# Side-chain preferences of a nanobody against a SnoaL-like protein

The target is a SnoaL-like domain-containing protein from Actinomycetota, and the sequence used here may represent a single domain of it.

Target sequence: MTTALPDPVATAIDATNAGDLQAFLDAFTPDGAVDDWGRVFTGPTEIAGWSDNEFIGKNVTLEVTEVTTTGADTVVIATVGGDGFNGPSTFTYTVSGDKLSRMMIRE

The site is a largely helical surface bordered by loops and a strand, and the binder is a nanobody (VHH).

Starting design: QLQLVESGGGLVQPGGSLRLSCEASGFTFSGYMMGWYRQAPGKQRELVAYISHRGSTYLADSVKGRFTISRDNAKNTVYLQMNSLRPEDTAIYYCAKRDIDEDGYQKTYWGKGTPVTVSS

Numbering runs sequentially along each chain, not by an antibody scheme. Target residues are always marked as such, and all others belong to the binder. The site takes in the helical stretches around target L21 to D26 and target P44 to N53, the strand at target R39 to F41, and loops bearing target G19, G57 and D83. Nothing here is measured: structures and effects on binding alike are model predictions. Each candidate is made from the running best and compared with it.

## The CDRs and the target's helices

The first candidate changes R to D at position 98, in CDR3. Predicted binding is improved, and the edit is carried forward. R98 packs against target T45, whereas the shorter aspartate only grazes it. Y50 gains a hydrogen bond to that threonine, I100 shifts its packing from target N53 to target G49, and Q106 stops packing against target E46. Removing the long arginine may let its neighbours settle more favorably.

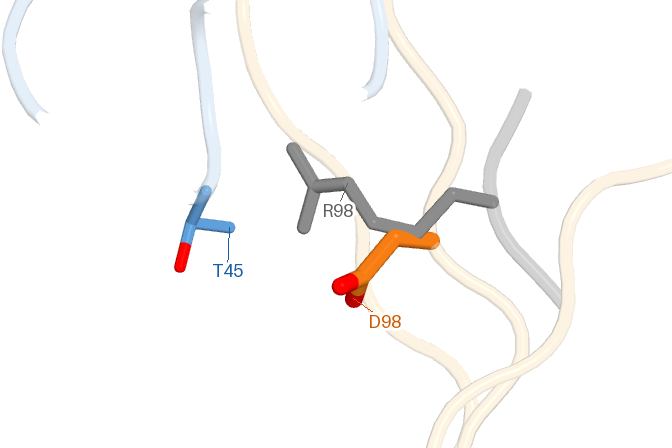
R to D at position 98 beside target T45, with the old side chain gray, the new one orange and the target blue. In every panel, a dashed line is a polar contact in that particular model; the text counts only contacts that most of the models share.

Changing S to R at position 52, in CDR2, greatly reduces predicted binding. The serine makes only marginal contact with target D52, and the arginine variant cannot be placed reliably on the target. Although its charge complements aspartate, arginine probably needs more room than this position offers.

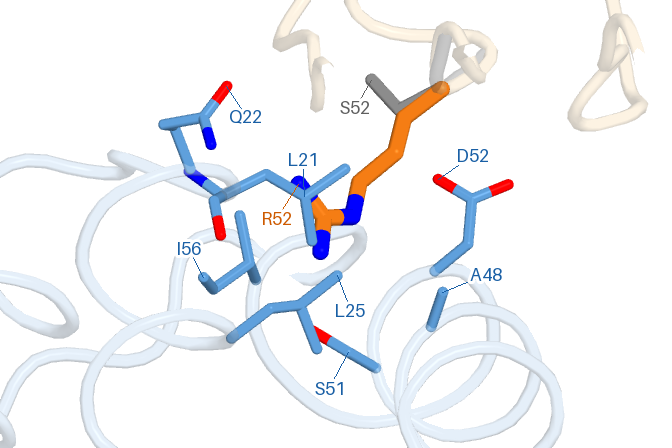
S to R at position 52, laid onto the earlier design's pose, among target residues including L21, A48 and D52.

Two CDR2 edits come together next, S to T at position 56 and L to N at position 59, and predicted binding falls sharply. In the running best, S56 hydrogen-bonds to the backbone of target G19 and L21, and the backbone of L59 bonds to target Q22. The variant has no dependable pose. Threonine's extra methyl could crowd the target backbone, but neither edit is isolated.

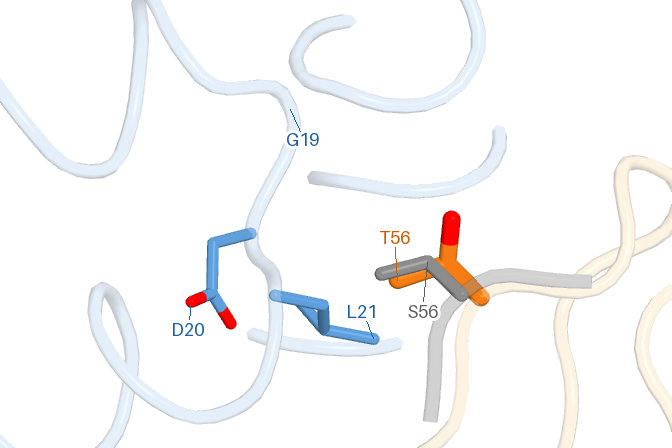
S to T at position 56, with target G19, D20 and L21.

With M to A at position 33, in CDR1, and S to A at position 52, predicted binding is improved, and both edits enter the running best. M33 rests against target A48 and D52, while A33 reaches only the aspartate. A52 lightly touches target L21 and D52. Y50 trades its contacts with target T45 for packing against target L21 and a hydrogen bond to the backbone of target A48. Framework residue Y37 now meets target T45, and I100 leaves target G49. The smaller side chains plausibly permit this repacking, though their separate shares are unknown.

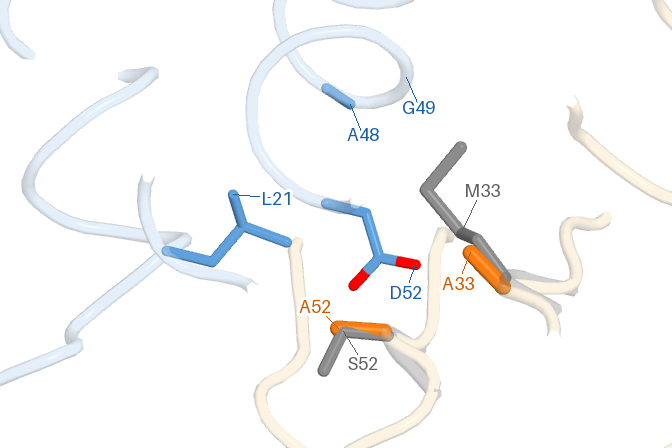
M to A at position 33 and S to A at position 52, with target L21, A48, G49 and D52.

## Along CDR2

An edit of H to S at position 53 brings a large reduction in predicted binding. Histidine hydrogen-bonds to target D52 through its side chain and backbone, and packs against target D52 and G57. Serine scarcely reaches the aspartate. A33 also loses its packing there, and S56 its bond to target L21, suggesting that the histidine helps seat the surrounding residues.

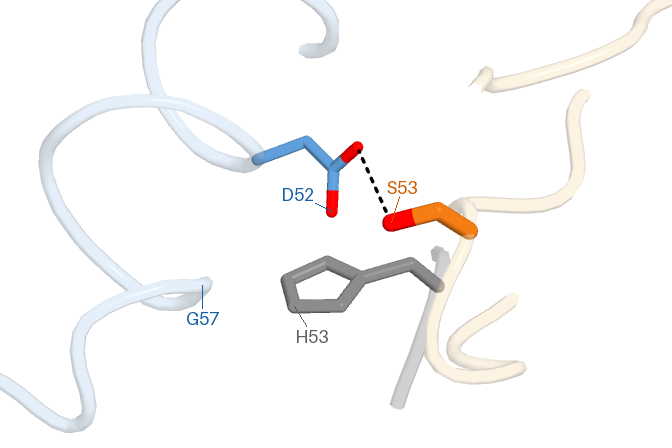
H to S at position 53, with target D52 and G57.

The next candidate combines Y to R at position 58 with L to D at position 59, and predicted binding is strongly reduced. Y58 lies across target L21, Q22, L25 and P44, a largely nonpolar patch suited to an aromatic ring. No reliable pose emerges for the variant. Arginine may fit that patch poorly, or aspartate may disturb the backbone bond from position 59 to target Q22.

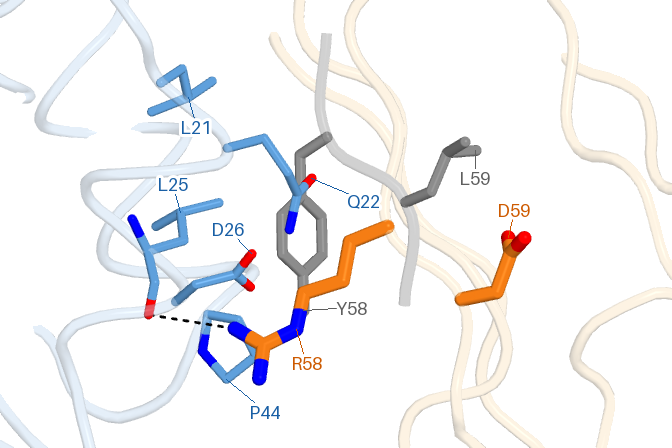
Y to R at position 58 and L to D at position 59, with target L21, Q22, L25, D26 and P44.

Pairing A to S at position 52 with R to Y at position 54 reduces predicted binding. Tyrosine keeps the hydrogen bond to the backbone of target G57 and packs against target D52 and G57, but gives up arginine's salt bridge to target D83 and its contact with target N59. A33 and H53 also lose contacts with target D52. The missing positive charge is a plausible cause, although the restored serine may contribute.

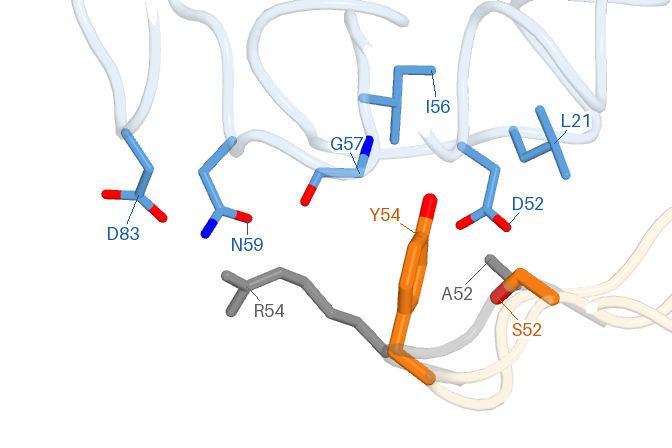
R to Y at position 54 and A to S at position 52, with target residues including D52, G57, N59 and D83.

When A to K at position 33 accompanies Y to S at position 58, predicted binding drops steeply. The variant's placement is uncertain, so only the old contacts offer clues. Lysine may be too long for the space where A33 meets target D52, and serine cannot cover the patch beneath Y58. Either edit could be responsible.

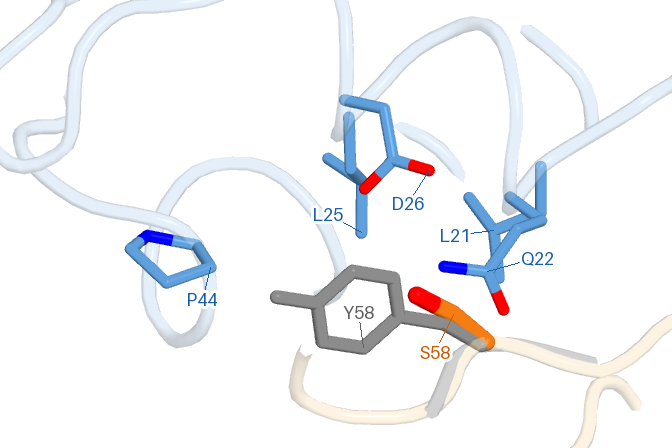
Y to S at position 58, laid onto the earlier design's pose, with target L21, Q22, L25, D26 and P44.

On its own, L to Y at position 59 reduces predicted binding. Both residues make the same backbone hydrogen bond to target Q22, so the contacts do not explain the difference.

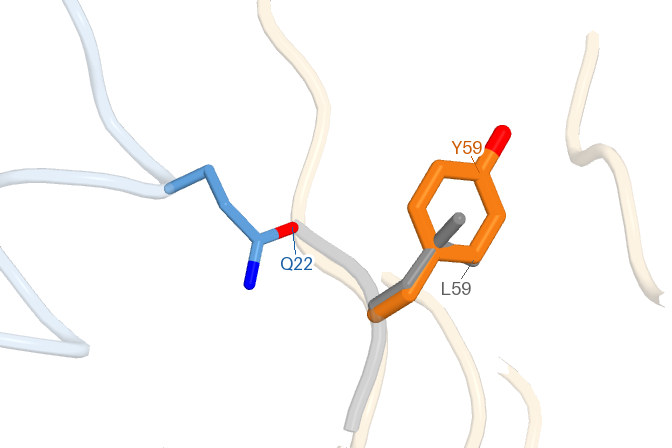
L to Y at position 59, with target Q22.

Changing Y to F at position 50 improves predicted binding, and this candidate becomes the running best. Removing the hydroxyl ends the hydrogen bond to the backbone of target A48, but the ring keeps its packing against target L21 and A48 and extends it to target G49 and D52. Framework residue L47 also comes to rest against target T45. Close nonpolar packing appears to be worth more here than the hydrogen bond.

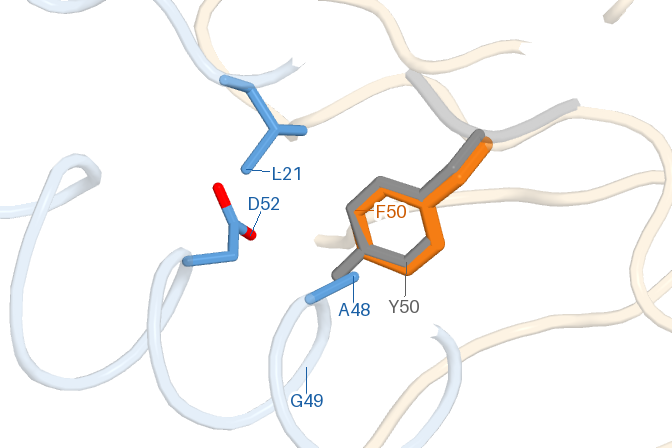
Y to F at position 50, with target L21, A48, G49 and D52.

## Across the CDR2 and CDR3 surfaces

A candidate carrying T to G at position 57 and D to P at position 98 shows greatly reduced predicted binding. The main-chain hydrogen bond between T57 and target Q22 disappears, and proline loses the faint contacts of D98 with target G49 and N53. Y105 leaves target R39, although Q106 gains packing against target E46. Glycine loosens a backbone and proline constrains it, so either could alter the shape of its loop.

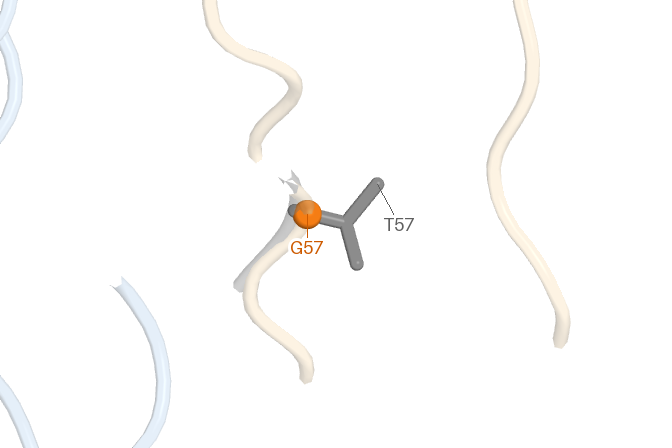
T to G at position 57, with no target residue close enough to be drawn.

After an edit of F to W at position 50, predicted binding is much reduced. Tryptophan still meets target L21, A48 and G49 but no longer target D52, and the pose shifts. A33 loses target D52 too, while Y37 and L47 stop packing against target T45, with Y37 hydrogen-bonding to it instead. The larger ring seems to push the binder out of its fit.

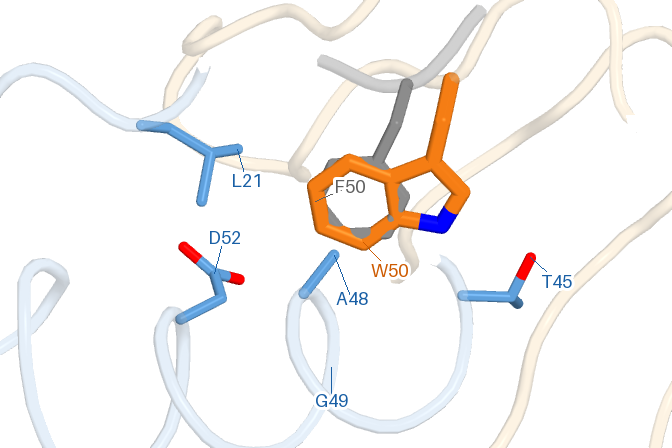
F to W at position 50, with target L21, T45, A48, G49 and D52.

Combining L to Y at position 59 with Q to P at position 106, in CDR3, leaves predicted binding essentially unchanged, and neither edit is kept. Position 59 retains its backbone bond to target Q22. Proline exchanges glutamine's packing and hydrogen bond at target T45 for packing against target F41 and E46. This might offset the cost seen earlier for Y59, but the proline is not tested alone.

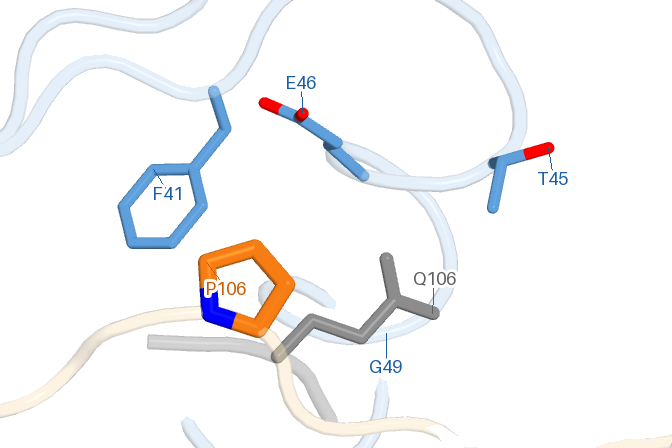
Q to P at position 106, with target F41, T45, E46 and G49.

Changing G to E at position 104, also in CDR3, reduces predicted binding severely. The glycine backbone hydrogen-bonds to target R39 on the strand, and the glutamate variant yields no trustworthy pose. This close approach may depend on glycine's small size or on backbone angles that other residues adopt poorly.

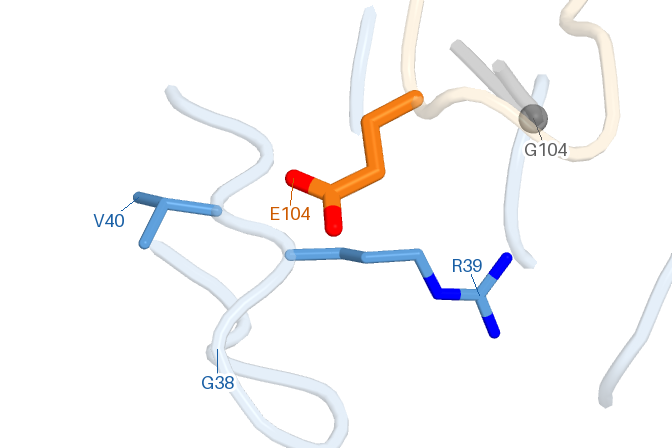
G to E at position 104, with target G38, R39 and V40.

With T to L at position 108, near the end of CDR3, predicted binding is greatly improved, and the edit joins the running best. Threonine has no persistent contact with the target, and leucine merely brushes target T45. So little contact does not explain so large an effect. Leucine may instead help support the conformation of CDR3.

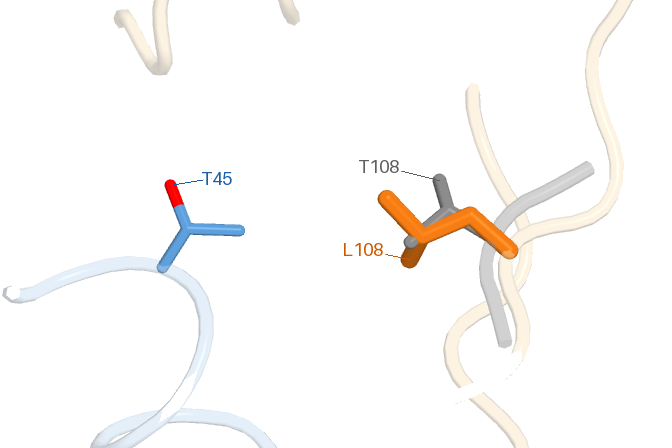
T to L at position 108, with target T45.

The edit of H to S at position 53 recurs on this new background, and predicted binding is reduced. Histidine's hydrogen bonding to target D52 and packing against target D52 and G57 again give way to a glancing contact. F50 picks up packing against target D52, absent from the current running best, but this apparently does not compensate.

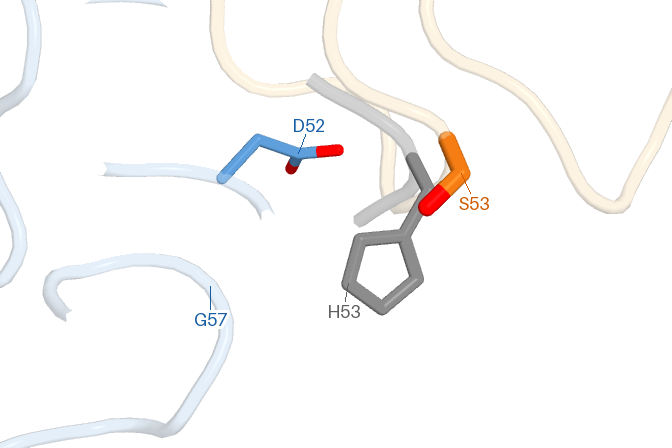
H to S at position 53, shown beside target D52 and G57.

An edit of Q to E at position 106 reduces predicted binding. Glutamate still packs against target T45 but loses the hydrogen bond to its backbone. Unlike an amide, a carboxylate cannot donate such a bond, and it brings negative charge near target E46. Since the proline candidate also lacks the bond without a net loss, charge or the absence of compensating packing may matter too.

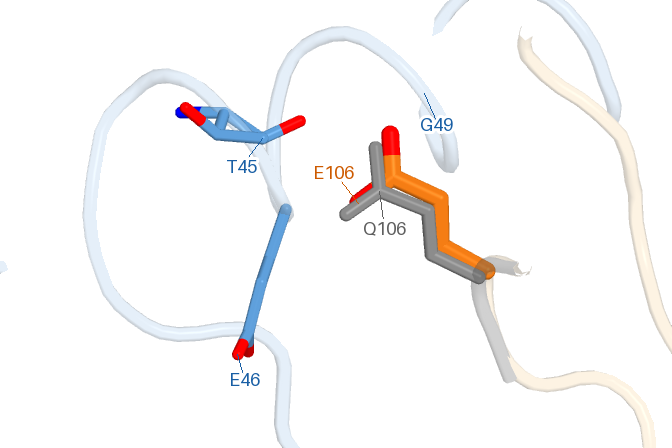
Q to E at position 106, with target T45, E46 and G49.

For R to K at position 54, predicted binding is about the same, and arginine stays. Lysine preserves both the hydrogen bond to the backbone of target G57 and the salt bridge to target D83, suggesting that either long, positive side chain serves.

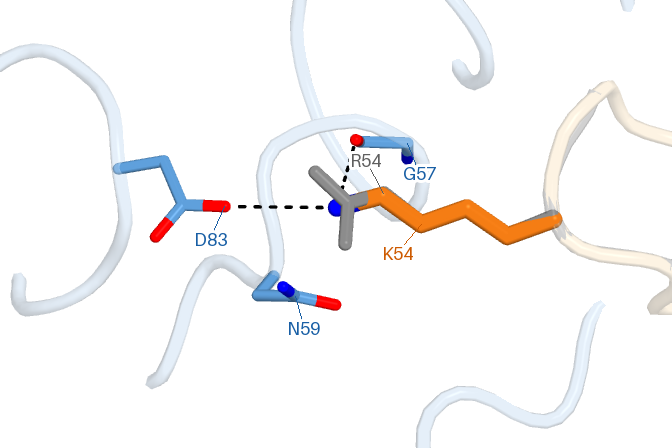
R to K at position 54, with target G57, N59 and D83.

## The interface as a whole

The best design overall carries M to A at position 33, Y to F at position 50, S to A at position 52, R to D at position 98 and T to L at position 108. Its predicted binding is greatly improved over the starting design, and its interface is modelled with confidence.

Final design: QLQLVESGGGLVQPGGSLRLSCEASGFTFSGYAMGWYRQAPGKQRELVAFIAHRGSTYLADSVKGRFTISRDNAKNTVYLQMNSLRPEDTAIYYCAKDDIDEDGYQKLYWGKGTPVTVSS

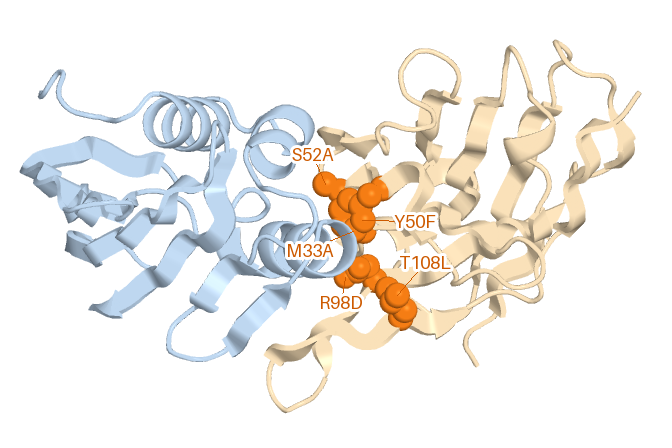
The whole final complex, with the target pale blue, the binder pale orange and side chains that differ from the start as orange spheres.

The predictions favor a binder whose CDR2 carries much of the interface. Position 50 is best served by phenylalanine against target L21, A48 and G49, and position 53 by histidine at target D52. Position 54 accepts arginine or lysine opposite target D83. Y58 covers the nonpolar patch around target L25, while S56, T57 and L59 supply hydrogen bonds between target G19 and Q22. Small residues appear to suit positions 33 and 52, although the preferences at positions 33, 56, 57 and 58 rest on paired edits.

In CDR3, the predictions favor glycine at 104 beside the target's strand, a neutral side chain at 106, aspartate over arginine at 98, and leucine over threonine at 108, even though positions 98 and 108 make little direct contact. They disfavor tryptophan at 50, arginine at 52, serine at 53, tyrosine alone at 59, and glutamate at 104 or 106. In these models, the target rewards a compact fit against its helices, with the surrounding hydrogen bonds and salt bridges left intact.